# Side-chain changes in a minibinder against ribosomal protein uS19

The target is small ribosomal subunit protein uS19 from Ureaplasma parvum serovar 3.

Target sequence: MSRSLKKGAYADPSLLKKVEAANASVSKKPIKTWSRRSQIFPNFVGLTFEVHNGKTFLKVYVTEDMIGHKLGEFAPTRNFKNHTEAKR

Starting binder sequence: SKYEELFERVIEMGSFVENNFDEPTPEKMTDLLERILDMADKHPEFAKKVRKHIEEFLRKARKAKSQKELEKLLEKFVSEMNELIKEAEALSQ

The predicted pose of the binder on its target:
Amino acid sequence: MSRSLKKGAYADPSLLKKVEAANASVSKKPIKTWSRRSQIFPNFVGLTFEVHNGKTFLKVYVTEDMIGHKLGEFAPTRNFKNHTEAKR
Amino acid sequence: SKYEELFERVIEMGSFVENNFDEPTPEKMTDLLERILDMADKHPEFAKKVRKHIEEFLRKARKAKSQKELEKLLEKFVSEMNELIKEAEALSQ
Repeated sequence: MSRSLKKGAYADPSLLKKVEAANASVSKKPIKTWSRRSQIFPNFVGLTFEVHNGKTFLKVYVTEDMIGHKLGEFAPTRNFKNHTEAKR
Repeated sequence: SKYEELFERVIEMGSFVENNFDEPTPEKMTDLLERILDMADKHPEFAKKVRKHIEEFLRKARKAKSQKELEKLLEKFVSEMNELIKEAEALSQ
């Protein structure tokens, strides 16, 4: 339960600009970004992001179930396998 | 750890460049930052030096009053990183 939602809702301004542009675009090209700490806002849904994991950019397609989570949660560091409990 | 501290600074750097420069500069900076992260895992003193340079860049860049000043700061940063990369590569031989 996110009791302190008022403090935790954050996205980098540069990422928000790219999201607005992608939503206005017909092609909806993938968004490449370093912004692992940005939380997923509702207007991110349906877009594909390329998020850096410390080695490379990983593609992340955003769905409604992901709202409120940070982008970095879906681009795990190297050696991520089925060992991690976070995404079962 | 030293890698995690650098990672946070590199993300700030990447985000700053994405927000304040037009392509191809953000893409070229992304390429450089990926090299930095890869090397930092193997070279603790390299990671420390890079972190300090990023912190100094961000401090000065946030106070910059013109795009020309930002461009000069970035050019200096890139030159410094290339020198540090050469030094780190020499140590791994």

Every complex described here is a computed model, and every binding outcome is a prediction rather than a measurement.

## 1. I11A

I11A, in the binder's first helix, gives a far better predicted binder than the starting design. The isoleucine rests against target W34 and R36, which alanine only grazes. Meanwhile, binder S15 gains a hydrogen bond to the backbone of target W34, and binder E18 settles against that same residue. The smaller side chain probably lets the helix seat itself more favorably. This variant becomes the baseline.

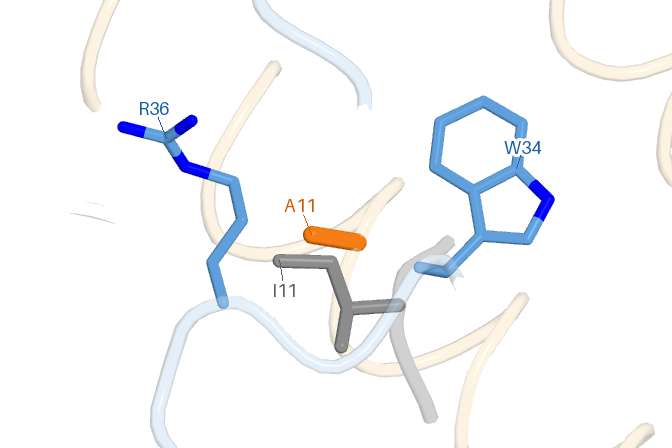
I11A beside target W34 and R36, with the old side chain in gray, the new one in orange and target residues in blue. Here and below, any dashes link polar atoms that lie close in one sampled model; the text counts only contacts that most of the models share.

## 2. E4I+N19I+T30N

E4I+N19I in helix 1, together with T30N in helix 2, ranks far worse than the baseline. Beforehand, binder N19 hydrogen-bonds to target D12 and S14, binder T30 hydrogen-bonds to target W34 and lies against F57, and binder E4 just brushes target F80. The variant cannot be placed reliably, so its contacts are unknown. N19 and T30 have the most to lose, but no single change can be blamed.

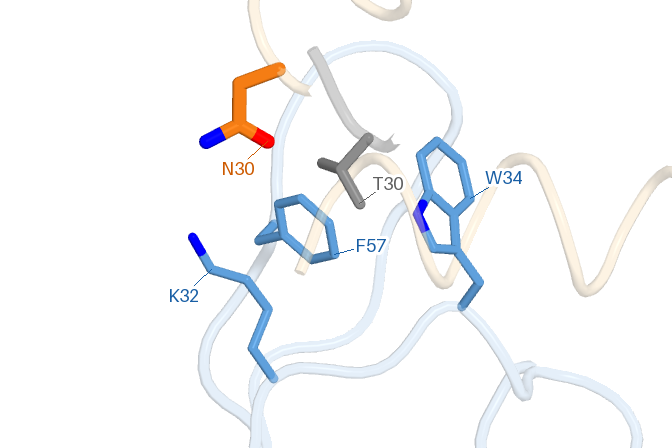
T30N near target K32, W34 and F57, with the variant overlaid on the earlier design's pose.

## 3. E18Q

With E18Q in helix 1, the design is expected to be a much weaker binder. The glutamate lies against target T33 and W34, hydrogen-bonding to T33 and the W34 backbone. Glutamine bonds to the target backbone at K32 and W34 but gives up T33. Binder S15 also loses its bond to target W34, and binder N19 its bond to target D12. The two side chains are similar in size, which suggests that the carboxylate helps organize this network.

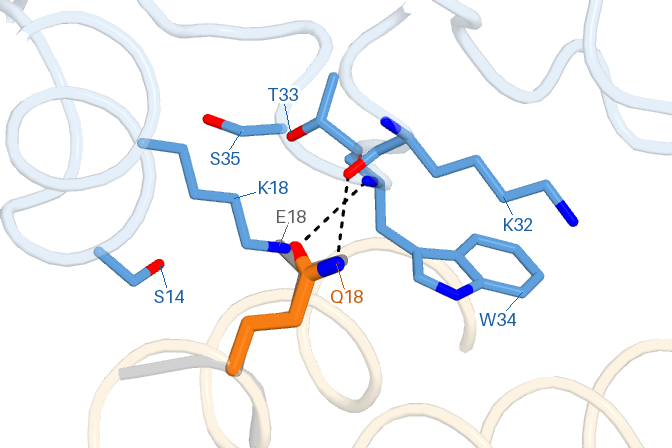
E18Q with target K32, T33 and W34.

## 4. S15F

S15F, also in helix 1, is far less likely to bind, by the model. The baseline's serine hydrogen-bonds to the target backbone at W34 and S35. Phenylalanine has no hydroxyl and is probably too bulky for such a close approach, though the model finds no dependable arrangement in which to check this.

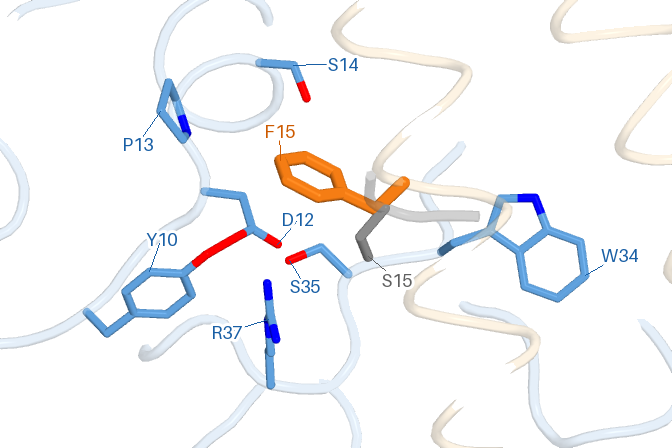
S15F among target D12, W34, S35 and R37.

## 5. E18N

E18N ranks far below the baseline. Asparagine is neutral and shorter than glutamate, and it only skims target S14 and W34, leaving the hydrogen bonds to T33 and the W34 backbone unmade. Binder S15 loses its bond to that backbone too. A new contact between binder F7 and target W34 evidently does not compensate.

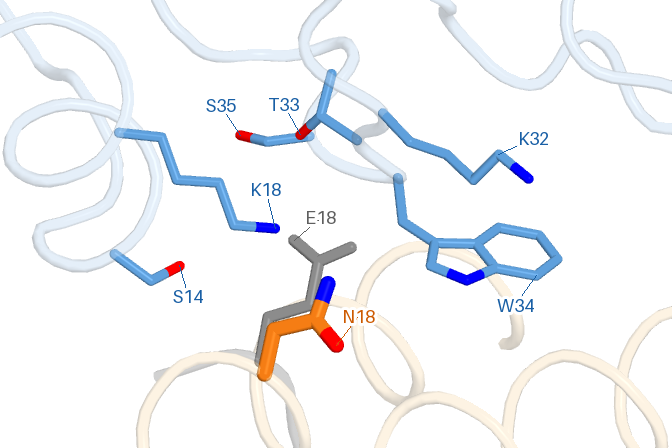
E18N near target S14, T33 and W34.

## 6. Y3G+E18Q+L33F

Y3G+E18Q+L33F is a poorer predicted binder than the baseline. In helix 1, glycine gives up most of the tyrosine's contact with target F80, and glutamine again drops target T33, with the same neighboring hydrogen bonds lost as in variant 3. Binder position 33, in helix 2, touches target W34 as either leucine or phenylalanine. The setback is smaller than with E18Q alone, but the effects of the other two changes cannot be separated.

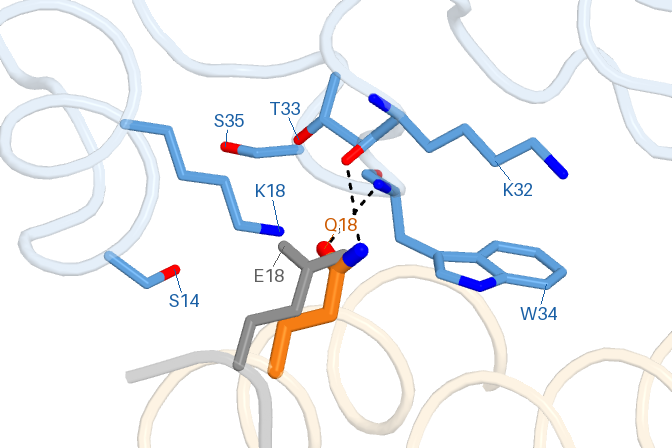
The E18Q change of this variant beside target K32, T33 and W34.

## 7. F7E

The helix 1 change F7E makes a much poorer predicted binder. The phenylalanine ring spreads across target R36, N53, G54 and T77. Glutamate keeps only G54 from that set and adds a salt bridge to target R78. An ion pair, which must compete with water, seems a poor trade for broad aromatic packing here.

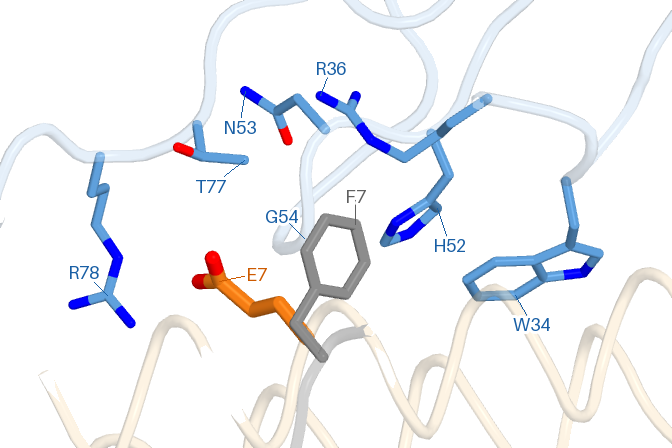
F7E with target R36, N53, G54, T77 and R78.

## 8. D41R

D41R, in helix 2, is expected to be a stronger binder. In the baseline, the aspartate has no lasting contact with the target. Arginine, longer and able to donate hydrogen bonds, reaches the backbone of target G54, while binder F7 picks up contact with target H52. A firmer hold on this loop is the likely explanation. The baseline is now I11A+D41R.

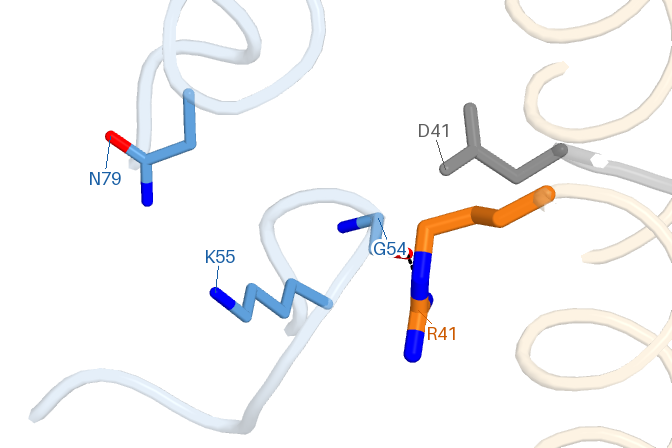
D41R beside target G54, K55 and N79.

## 9. G14M

G14M, in helix 1, ranks worse than the new baseline. Glycine hardly meets target W34, whereas methionine lies against it, and binder F7 and N19 gain contact with target W34 and P13, respectively. However, binder S15 loses its bonds to the target backbone at W34 and S35, and binder E18 its bond to target T33. The added bulk may prop the helix away from its polar partners.

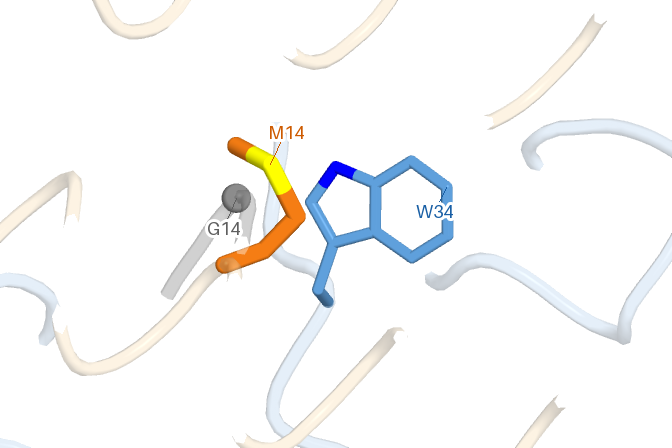
G14M next to target W34.

## 10. Y3F+L6A+P26V

By the model, Y3F+L6A+P26V is more likely to bind. At the start of helix 1, the tyrosine hydrogen-bonds to the backbone of target G54 and touches F80, while phenylalanine rests on G54 instead. Binder positions 6 (helix 1) and 26 (helix 2) make no persistent target contact before or after. Binder R41 gains contact with target K55, although binder E4 leaves target F80 and binder S15 loses its bond to target S35.

These mixed shifts do not clearly explain the gain, and no change is tested alone. All three join I11A+D41R in the baseline.

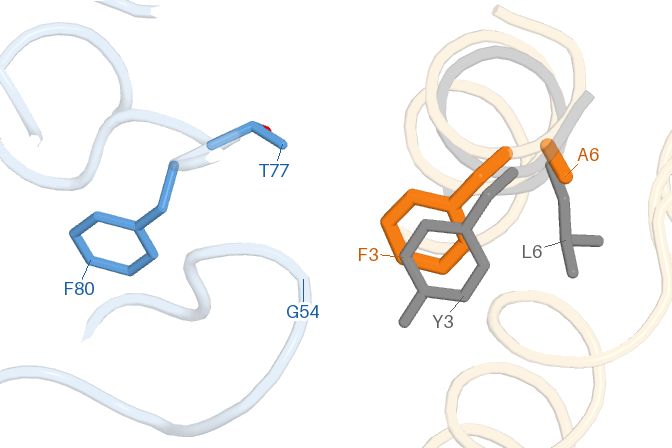
Y3F and L6A with target G54, T77 and F80.

## 11. S15T+E18Q+V26W

S15T+E18Q+V26W is expected to bind more weakly than this baseline. Threonine touches target D12 but lacks the serine's hydrogen bonds to D12 and the W34 backbone. Glutamine bonds only to the backbone of target K32, and binder N19 loses a bond to target S14. The tryptophan does reach target K32, W34 and F57, which valine does not, but that packing apparently fails to offset the disrupted polar network.

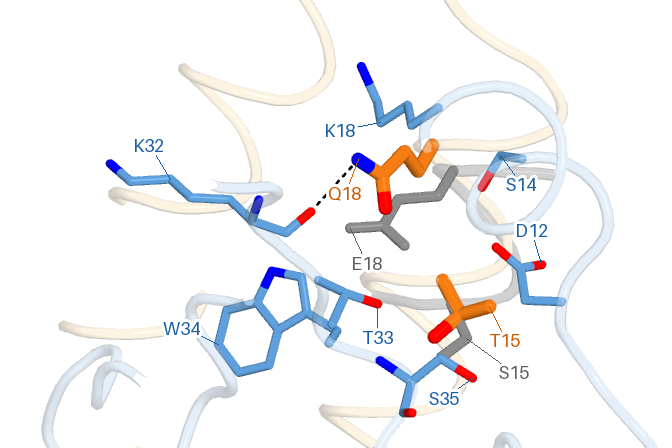
E18Q and S15T near target D12, K32, T33 and W34.

## 12. F7Y

F7Y adds only a hydroxyl, and it ranks far worse. Tyrosine stays against target R36 and G54, exchanges N53 for T77, and forms hydrogen bonds to R36 and the H52 backbone. Binder F3 comes off target G54. The contacts alone do not explain so large a drop, though with F7E in mind, this site may favor a wholly nonpolar side chain.

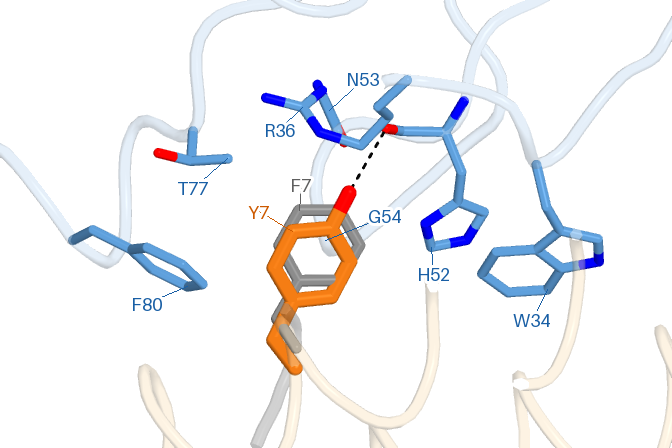
F7Y among target R36, H52, N53, G54 and T77.

## 13. E18K

Reversing a charge with E18K leaves the design far less likely to bind, by the model. Lysine makes only glancing contact with target S14, K32 and W34, and none of the glutamate's hydrogen bonds survive. Binder S15 and T30 also lose their bonds to target W34. Repulsion from target K18 and K32 may contribute, but neutral replacements fare badly too, so the missing glutamate is the simpler explanation.

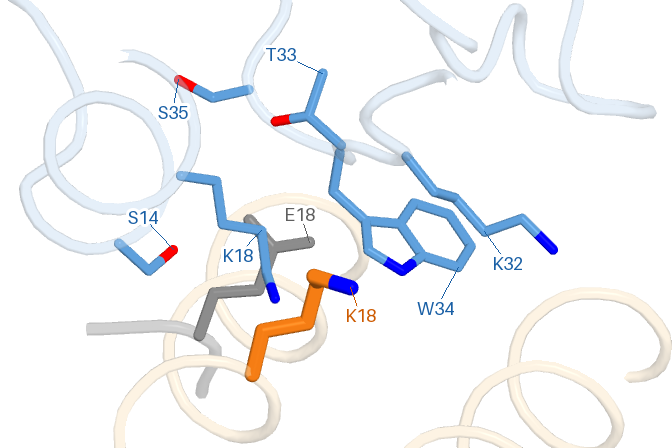
E18K with target S14, K18, K32, T33 and W34.

## 14. F7Y+E18Q+N19S

Combining F7Y+E18Q+N19S in helix 1 yields a far poorer predicted binder. Tyrosine loses target N53, and glutamine trades target T33 and W34 for the K32 backbone. Serine scarcely reaches target S14, where the longer asparagine bonds to both D12 and S14. Since F7Y and E18Q each do heavy damage alone, the cost of N19S remains unknown.

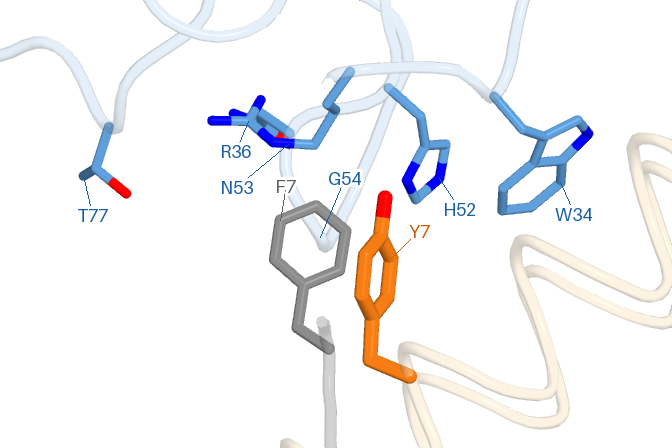
The F7Y change of this variant near target R36, N53 and G54.

## 15. V10L+S15F+E23D

V10L+S15F+E23D ranks far worse than the baseline. Before the changes, binder V10 in helix 1 leans on target W34, binder S15 bonds to target D12 and W34, and binder E23 in helix 2 just grazes target K18. Afterwards, the binder's placement is too uncertain to read. S15F is the likeliest cause, since it has the same effect alone in variant 4.

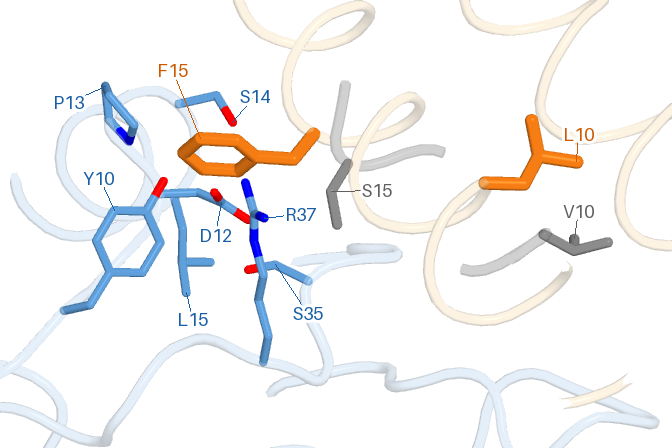
S15F and V10L, overlaid on the earlier design's pose, with target D12, S35 and R37.

## 16. L37N

With L37N in helix 2, predicted binding is weaker. Leucine spans target W34 and G54, while asparagine keeps only G54, and binder E34 loses contact with target F57. A polar amide is probably a poorer neighbor for the tryptophan ring than leucine's hydrocarbon.

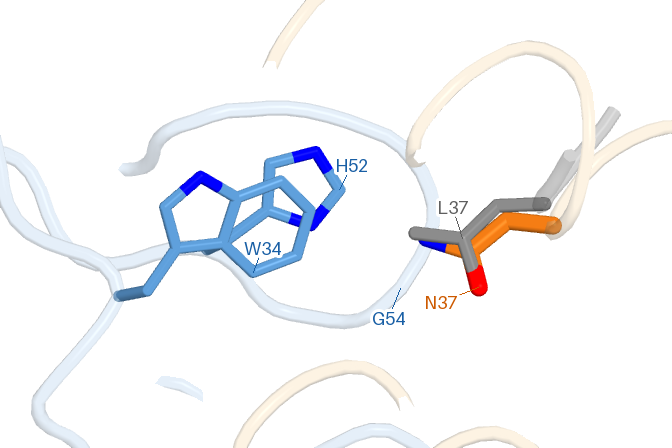
L37N beside target W34, H52 and G54.

## 17. S15Q

S15Q is a poorer predicted binder. Glutamine lies against target R37 and forfeits the serine's hydrogen bonds to target D12 and the W34 backbone. Binder R62, in helix 3, is no longer close to the like-charged target R37, but any relief is insufficient. Position 15 seems to need a small side chain as well as a polar one.

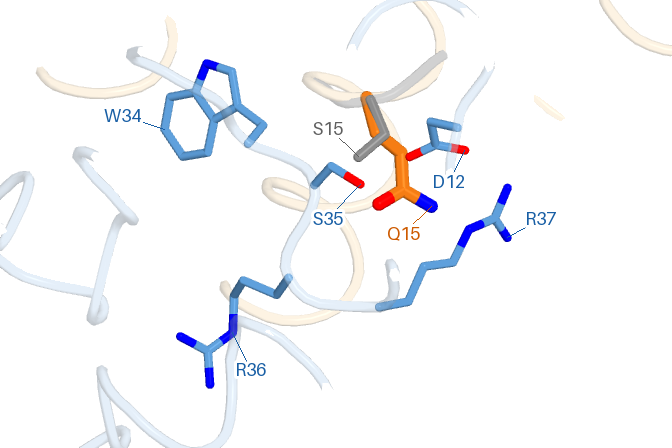
S15Q with target D12, W34 and R37.

## 18. E18D

E18D keeps the negative charge and is expected to be a much weaker binder. Aspartate, one methylene shorter, forms a salt bridge with target K18 in place of the bonds to T33 and W34. Binder S15 lets go of the target W34 backbone, and binder N19 of target D12. Charge alone is therefore not enough, and glutamate's reach appears to matter too.

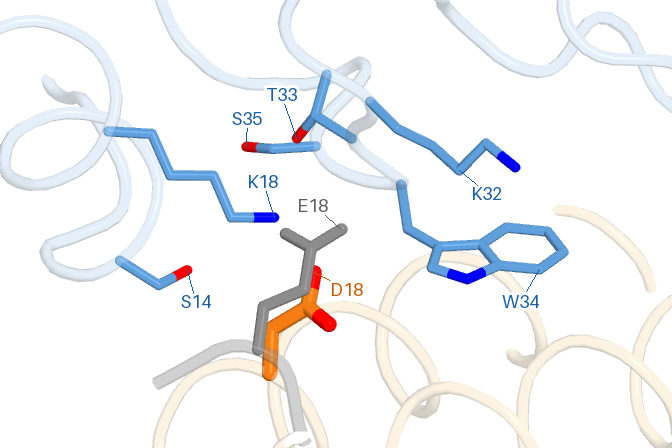
E18D near target K18, T33 and W34.

## The final design

The best design is variant 10, which carries Y3F+L6A+I11A+P26V+D41R. It ranks far better than the start, and its interface is modeled with confidence.

Final sequence: SKFEEAFERVAEMGSFVENNFDEPTVEKMTDLLERILDMARKHPEFAKKVRKHIEEFLRKARKAKSQKELEKLLEKFVSEMNELIKEAEALSQ

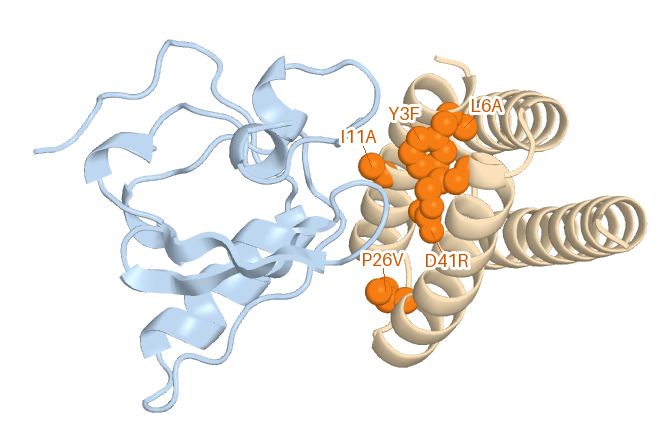
The whole final complex, with the target in pale blue, the binder in pale orange and side chains that differ from the start as orange spheres.

## What this target wants from a binder

The predictions favor a binder that surrounds target W34. Binder V10, L33 and L37 supply nonpolar contact, and binder T30 and E34 lie against target W34 and F57 while hydrogen-bonding to W34 and H52, respectively. Small residues are favored at binder positions 11 and 14, apparently because they let helix 1 approach closely.

That helix carries a polar network from binder S15, E18 and N19 to target D12, S14, T33 and the W34 backbone. Serine at 15 and glutamate at 18 outrank every replacement tried. The case for N19 rests mainly on its contacts, since it is never changed alone.

Around target G54, the predictions favor phenylalanine at binder position 7 and arginine at 41, with binder F3 adding contact. They disfavor a polar group at 7 or 37, extra bulk at 11, 14 or 15, and altered length or charge at 18, even when the change offers a new salt bridge or more packing.